The binder, a nanobody, covers a patch of strands, loops and a little helix on its target, a GCN5 family acetyltransferase from Sphingomonadaceae. All structures and binding outcomes here are computed, not measured.

Target sequence: MAPQDVPTGRVATIITHLEMNEKPALPPVNSSLLLESWPNPAVEEYCALFRKVGEPWMWISRLLTAPDELEAILDDPAVEISIVRDGNQPVGFIELDFRVPGQCEIAFFGLVPSMNGKGHGRWMMNQALNLAWRDGIERVWLHTCTQDSPRALPFYQQCGFRIFKQQIDMIEDPRLTGHLPMSAAPHVPIIR

Starting nanobody: QVKLQESGGGLVQPGESLTLSCAVSVRVDDLFSAGWYRQAPGKQREMVASIGDSGNTYYLDSVKGRFTVSRDNTKNTVKLQMNSLKPEDTAIYYCNAIPFERSGATFYWGQGTQVTVSS

Predicted starting complex, target first:
Amino acid sequence: MAPQDVPTGRVATIITHLEMNEKPALPPVNSSLLLESWPNPAVEEYCALFRKVGEPWMWISRLLTAPDELEAILDDPAVEISIVRDGNQPVGFIELDFRVPGQCEIAFFGLVPSMNGKGHGRWMMNQALNLAWRDGIERVWLHTCTQDSPRALPFYQQCGFRIFKQQIDMIEDPRLTGHLPMSAAPHVPIIR
Amino acid sequence: QVKLQESGGGLVQPGESLTLSCAVSVRVDDLFSAGWYRQAPGKQREMVASIGDSGNTYYLDSVKGRFTVSRDNTKNTVKLQMNSLKPEDTAIYYCNAIPFERSGATFYWGQGTQVTVSS
Repeated sequence: MAPQDVPTGRVATIITHLEMNEKPALPPVNSSLLLESWPNPAVEEYCALFRKVGEPWMWISRLLTAPDELEAILDDPAVEISIVRDGNQPVGFIELDFRVPGQCEIAFFGLVPSMNGKGHGRWMMNQALNLAWRDGIERVWLHTCTQDSPRALPFYQQCGFRIFKQQIDMIEDPRLTGHLPMSAAPHVPIIR
Repeated sequence: QVKLQESGGGLVQPGESLTLSCAVSVRVDDLFSAGWYRQAPGKQREMVASIGDSGNTYYLDSVKGRFTVSRDNTKNTVKLQMNSLKPEDTAIYYCNAIPFERSGATFYWGQGTQVTVSS
């Protein structure tokens, strides 16, 4: 099969889906960060943090969701959001989606760039898995894509996730549509 | 974009059976979850049954043992077999599908099909 061109103005992505079917051993990991429940966050506050965490990795989906639809998701009791703080400063969040019975998706999981490389990822994953694995849950899953950090996929595998599905997608480059600044995701080439 | 079309609704007597079918515009293997919700007059929409990509099923307690959800990968359909129907099962039944997507779960819905069980 010959290579296919990525159309101008588009970004190609490979989406990798990972799962675990039982709670793994969670060795304790210390962190100076704090996790707290963030019930029913205001759309504007949620999107501000979503941008801070996700812009380096081209996170876009919640920013494309109409405000009323996003508010409904954020108000759904089966969608549980936790904020990560360094002292009083919001530095990340974890979004868990329980809307499908027996399953929990780790829908969003991340820290602002200043927290990268400081050993907090395993602590965050321990927090996420402790919240996700509750009575009735048979599967915890997530996805990552080629716009994410190159360390993300091996990190999830080291946490006990197994790959079960891959997909190819092409999206309009959100930096060219105006949804993200041109400085977002500097590791992703712009084809114009 | 996932399009869903229900069929098989109708009027039945208590104790009778009915099969609902939902044609799905994408391969059912590409769905993370598919299932059925219902809404009776004056009540909130509730999940009745679902089937996941691994074949695991969920049922509302009041229908467990009477209803069976299944999917047919060759026909790209999701089915709900409803046995021993009761007047309390009267509702509009909606097919629901959740595809695998890069941007989190999007719920897609059919138009609904009326099921009426005479009292």

Residues are numbered sequentially along each chain, not by an antibody scheme. Every mutation is in the binder.

## Trial 1: D53Q and F100W

The binder's Asp53, in CDR2, forms a salt bridge with target Arg139. Its Phe100, in CDR3, rests against target His17, Phe164 and Lys165. What happens with a neutral amide and a larger ring?

Result: The pair is predicted to destabilize the complex greatly, and no reliable pose emerges. Losing the salt bridge is a plausible cause, though this trial cannot separate the mutations.

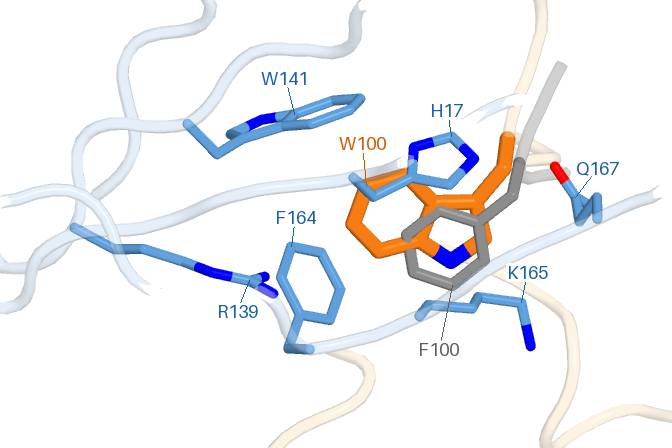
F100W near target His17, Phe164 and Lys165, overlaid on the earlier design's pose, with the old side chain gray, the new one orange and target residues blue. Dashes in these pictures mark polar contacts in a single prediction; the text counts only contacts that most of the models share.

## Trial 2: S103F

Ser103, in the binder's CDR3, touches target Ser61 and makes a backbone hydrogen bond to it. How does a large hydrophobic ring fare here?

Result: Predicted binding is essentially unchanged, and the starting design stays. Phe103 lies against target Trp59, Ile60, Ser61 and Phe108 without the hydrogen bond, so the gain and loss may cancel.

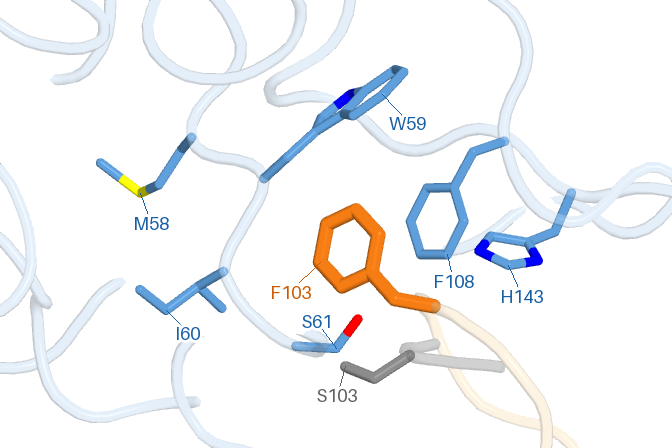
S103F with target Trp59, Ile60, Ser61 and Phe108.

## Trial 3: F32V and F100L

The binder's Phe32, in CDR1, contacts target Val100, Gln103 and Trp141, while its Phe100 meets target His17, Phe164 and Lys165. Can smaller aliphatic side chains replace both rings?

Result: By the model, this variant is less likely to bind, and its placement is uncertain. Either site may need the broad, flat face of a ring.

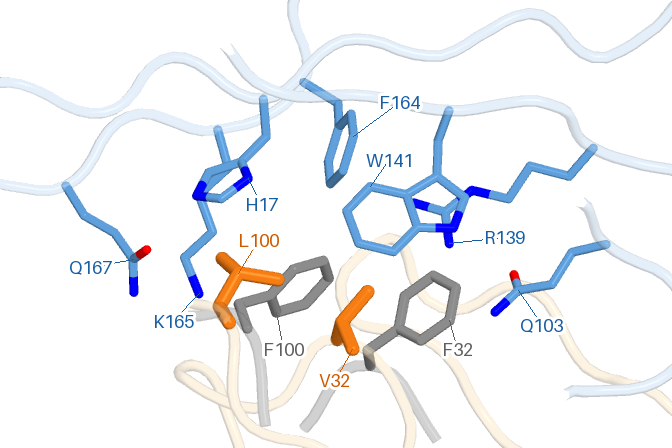
F32V and F100L with target His17, Gln103, Trp141 and Lys165.

## Trial 4: F100E

The binder's Phe100 lies against target His17, Phe164 and Lys165. What does a negative charge do beside that lysine?

Result: A large destabilization is predicted, with no dependable pose. Any attraction to the lysine apparently fails to repay the lost packing and the cost of taking a carboxylate out of water.

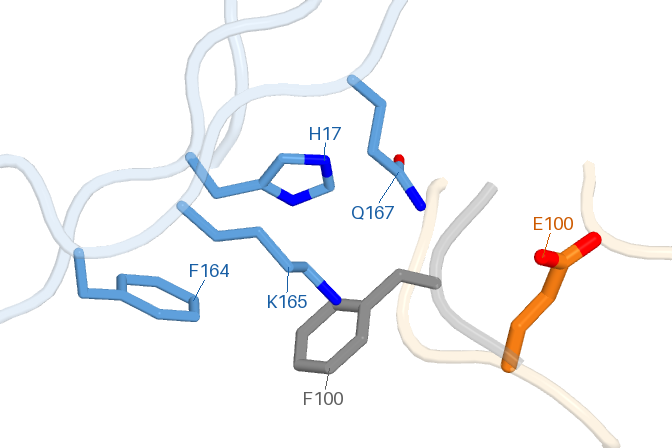
F100E with target His17, Phe164 and Lys165.

## Trial 5: D53L and F107K

The binder's Asp53 pairs with target Arg139, and its Phe107, in CDR3, leans on target Arg99. How do leucine and lysine serve beside these arginines?

Result: The variant is far less likely to bind, by the model, which cannot place it with confidence. Leucine cannot form a salt bridge and lysine may repel target Arg99, so either could be responsible.

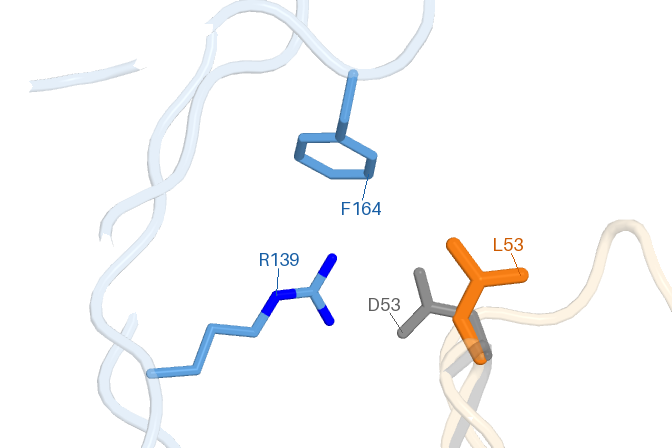
D53L near target Arg139 and Phe164, overlaid on the earlier design's pose.

## Trial 6: A105L

Ala105, in the binder's CDR3, only grazes target Asp97, Arg99 and Glu105. What follows from a longer hydrophobic side chain?

Result: A105L is predicted to stabilize the complex and gives the best design so far. Leu105 settles against target Trp141 and makes a backbone hydrogen bond to target Arg99. The binder's Tyr58 also gains contact with target Gly102 and a hydrogen bond to target Glu138. Leucine probably fills space that alanine leaves empty.

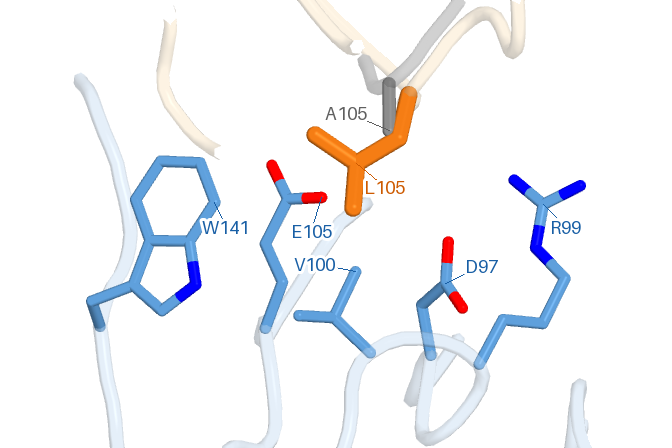
A105L with target Asp97, Arg99, Glu105 and Trp141.

## Trial 7: Y58F and F107R

The binder's Tyr58, in CDR2, covers target Pro101 and Gly102 and hydrogen-bonds to target Glu138. Its Phe107 contacts target Arg99. What if the first loses its hydroxyl and the second becomes arginine?

Result: The model finds binding much less likely and offers no trustworthy pose. The pair removes a hydrogen-bonding group and puts a positive charge near another, and either may hurt.

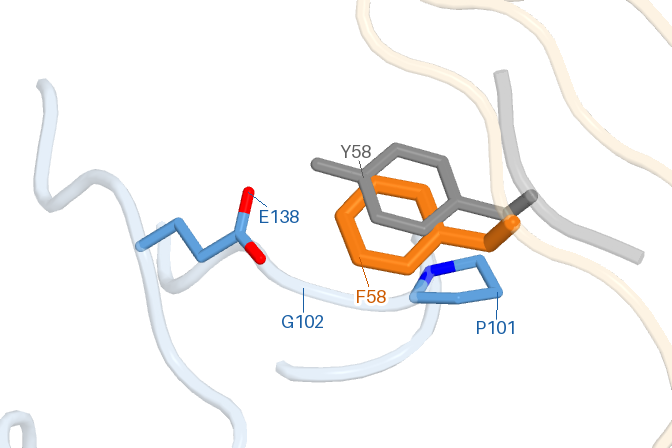
Y58F with target Pro101, Gly102 and Glu138.

## Trial 8: L105W

The binder's Leu105 touches target Trp141 and has a backbone hydrogen bond to target Arg99. How does a still larger side chain compare?

Result: Tryptophan is predicted to destabilize the complex, so leucine stays. Trp105 reaches target Asp97, Val100, Glu105 and Trp141 but loses the hydrogen bond. Its bulk may shift the loop and press a mostly nonpolar ring against acidic groups.

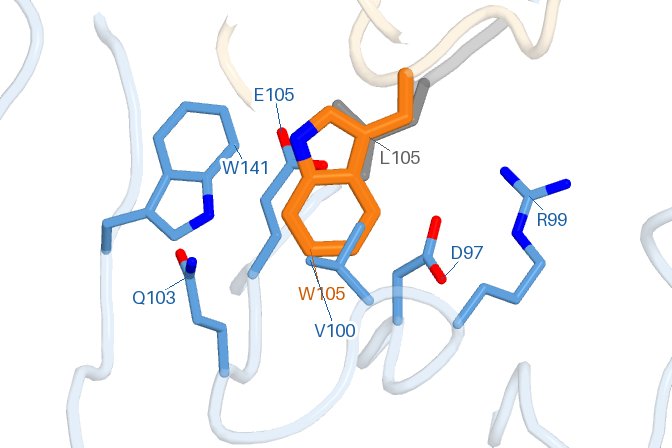
L105W with target Asp97, Val100, Glu105 and Trp141.

## Trial 9: F100K and R102K

The binder's Phe100 sits on target His17, Phe164 and Lys165. Its Arg102, also in CDR3, contacts target Ile15 and Ile171 and makes a backbone hydrogen bond to target His143. What happens when both become lysine?

Result: The complex is predicted to be strongly destabilized, with no settled pose. R102K keeps its charge, whereas F100K swaps a ring for a positive charge near target Lys165. That makes F100K the likelier cause, though it is not isolated.

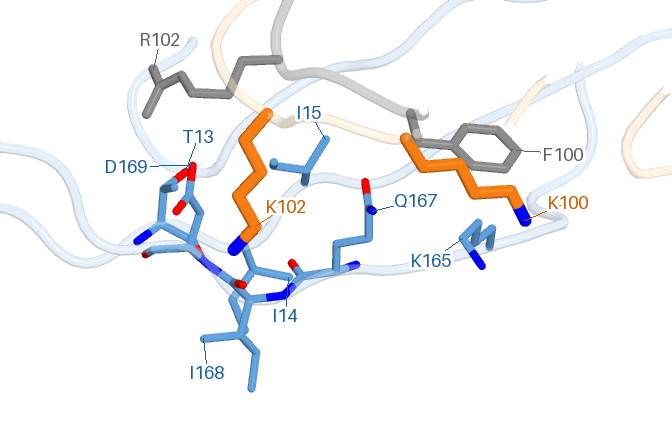
R102K and F100K near target Ile15, Lys165 and Asp169, overlaid on the earlier design's pose.

## Trial 10: F100H

Histidine is aromatic, but smaller and more polar than phenylalanine. Can it take over the contacts of the binder's Phe100 with target His17, Phe164 and Lys165?

Result: This variant is far less likely to bind, by the model, and its position is unresolved. Aromaticity alone seems insufficient here, and a sizeable hydrophobic face probably matters.

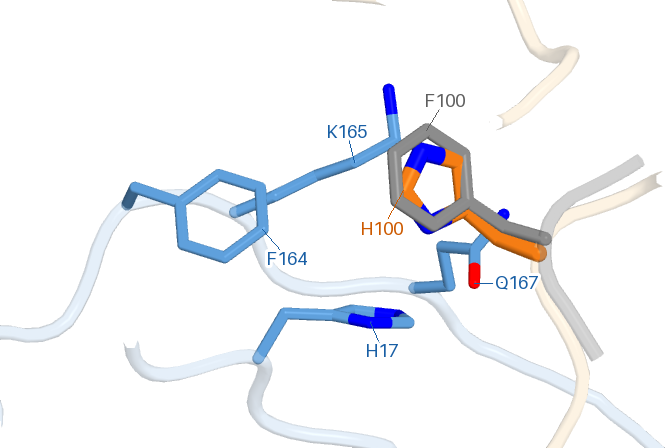
F100H with target His17, Phe164 and Lys165.

## Trial 11: F32H

The binder's Phe32 rests on target Val100, Gln103 and Trp141. How does the same swap fare in CDR1?

Result: The predicted stability hardly moves, and Phe32 is retained. His32 still meets target Val100 and Trp141 and hydrogen-bonds to target Gln103, while the binder's Arg102 loses touch with target Ile171. A polar partner may be why this site tolerates a polar ring.

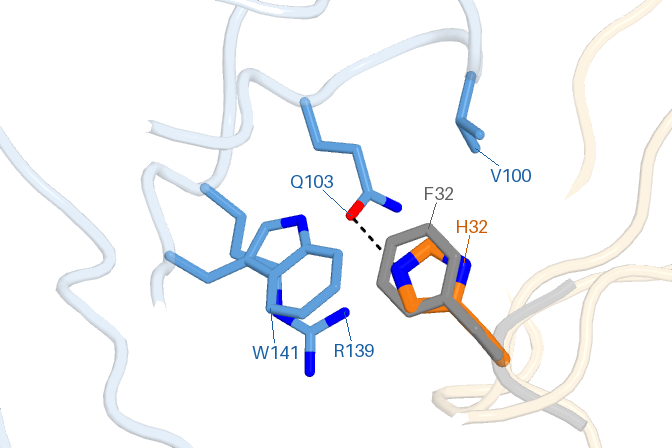
F32H with target Val100, Gln103 and Trp141.

## Trial 12: F107A

The binder's Phe107 lies against target Arg99. What does trimming it to a methyl group do?

Result: The mutation is predicted to destabilize the complex severely, leaving no credible pose. The ring may supply a cation–π interaction with the arginine or help shape CDR3. Either role would also fit the lysine and arginine variants.

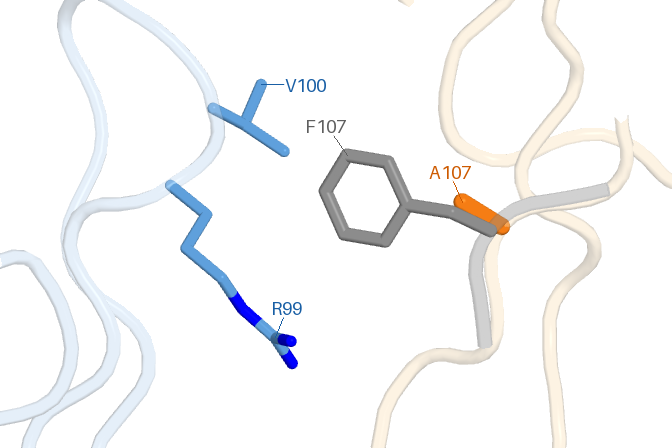
F107A with target Arg99 and Val100.

## Trial 13: G52A and I98V

The binder's Gly52, in CDR2, has no lasting target contact, and its Ile98, in CDR3, just brushes target Val100. What comes of adding a carbon to one and removing a carbon from the other?

Result: By the model, the variant is more likely to bind, and both mutations join the best design so far. Ala52 lightly touches target Gln103 and Arg139, while Val98 makes no persistent contact. The binder's Phe32 now reaches target Arg139, and its Ser50 meets target Pro101. The loops may sit better, but the contacts do not show which mutation helps.

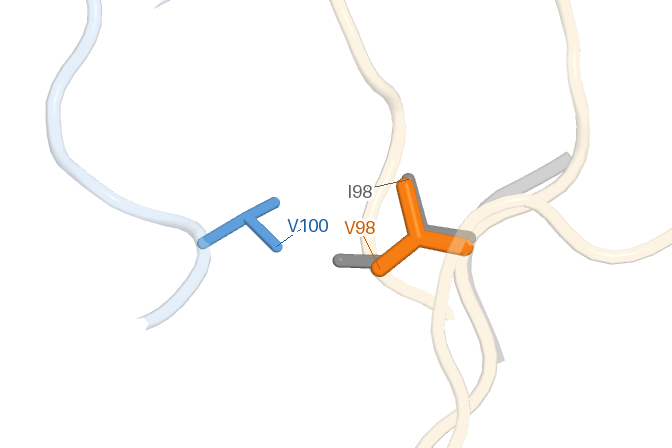
I98V with target Val100.

## Trial 14: S33Y and F100Y

The binder's Ser33, in CDR1, skims target Val100, and its Phe100 contacts target His17, Phe164 and Lys165. What do two tyrosines bring?

Result: Together they are predicted to destabilize the complex greatly. Tyr100 keeps the same partners, and Tyr33 lies on target Val100 and Pro101. However, the binder's Met47 and Ser50 lose target Pro101, and its Tyr58 no longer packs against target Glu138. Tyr33 may crowd out these neighbours, though the new hydroxyl on Tyr100 could also contribute.

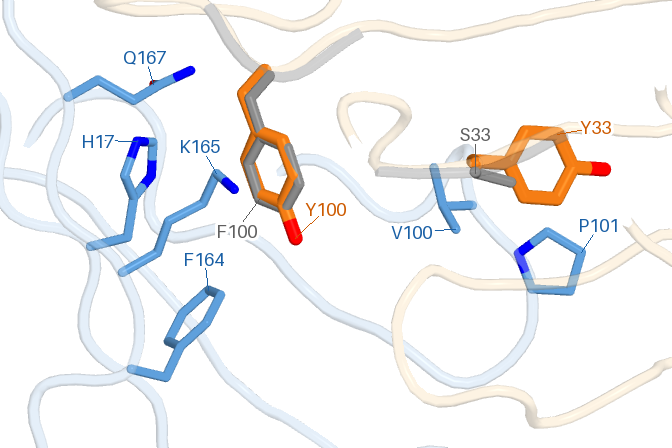
S33Y and F100Y with target His17, Val100, Pro101 and Lys165.

## Trial 15: F100W and S103F

The binder's Phe100 meets target His17, Phe164 and Lys165, and its Ser103 now touches target Phe108. What happens when both side chains grow?

Result: The pair is predicted to stabilize the complex and becomes the best design so far. Trp100 contacts target His17, Trp141 and Lys165. Phe103 covers target Ile171 and the helical Ile60, Ser61 and Leu64.

The binder's Arg102 leaves target Ile15 and His143, hydrogen-bonds to the backbone of target Met170 and nears the like charge of target Arg10. Its Leu105 loses the hydrogen bond to target Arg99. Broader hydrophobic packing probably outweighs these costs. S103F alone was neutral in an earlier design, so the gain may come from tryptophan or from the combination.

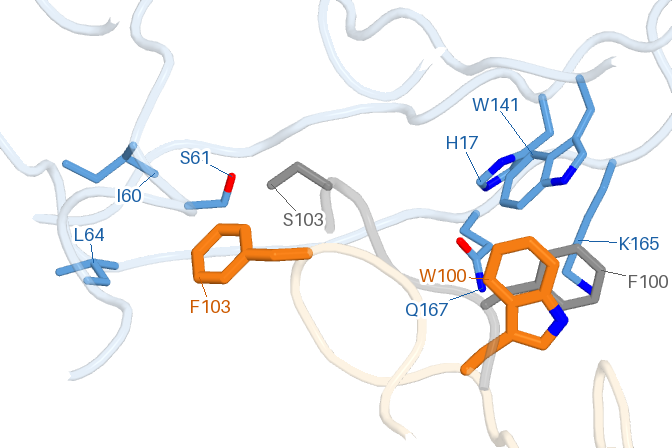
F100W and S103F with target His17, Ile60, Leu64 and Trp141.

## Trial 16: D53S

The binder's Asp53 still forms its salt bridge with target Arg139. Can a small, neutral hydroxyl stand in?

Result: The variant is much less likely to bind, by the model. Ser53 holds no stable target contact. The binder's Arg102 touches target Asp169 and moves away from target Arg10, without making up the loss. This single mutation points to the salt bridge as an anchor, consistent with the glutamine and leucine variants.

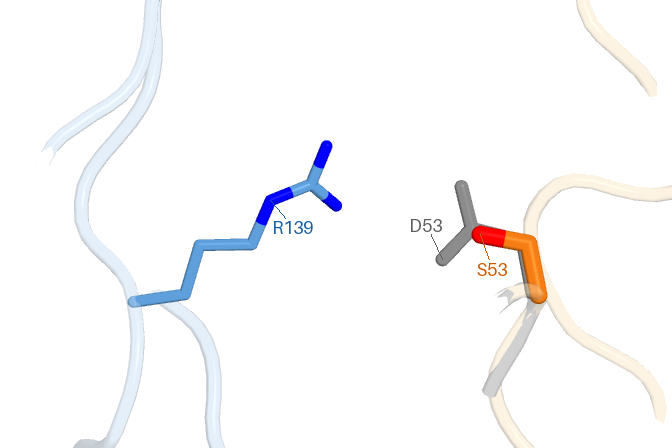
D53S with target Arg139.

## The best design

The overall best comes from trial 15 and carries G52A, I98V, F100W, S103F and A105L. It is far more likely to bind than the starting design, by the model, and its predicted interface is confident.

Final nanobody: QVKLQESGGGLVQPGESLTLSCAVSVRVDDLFSAGWYRQAPGKQREMVASIADSGNTYYLDSVKGRFTVSRDNTKNTVKLQMNSLKPEDTAIYYCNAVPWERFGLTFYWGQGTQVTVSS

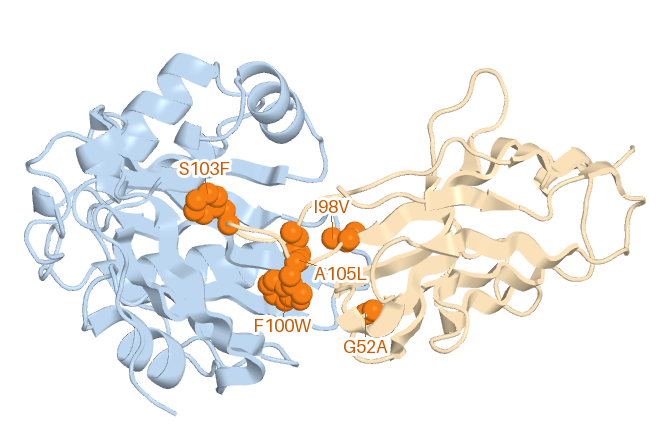
The final complex, with the target pale blue, the binder pale orange and side chains that differ from the start as orange spheres.

## What this target wants

The predictions favor three anchors on the binder: aspartate at 53 facing target Arg139, a large hydrophobic ring at 100 against target His17 and Lys165, and phenylalanine at 107 on target Arg99.

Around them, they favor phenylalanine or histidine at 32 and a medium-sized leucine at 105, both against target Trp141. Trp100 works with Phe103, which reaches the target's helix, and Ala52 works with Val98. The binder's Tyr58 hydrogen-bonds to target Glu138, and its Arg102 ends in a salt bridge with target Asp169, though neither is mutated alone.

The predictions argue against removing the charge at binder position 53, placing glutamate or histidine at 100, stripping the ring from 107 and putting tryptophan at 105. Positive charges at 100 or 107 and bulk at 33 are also suspect, but appear only in paired mutations.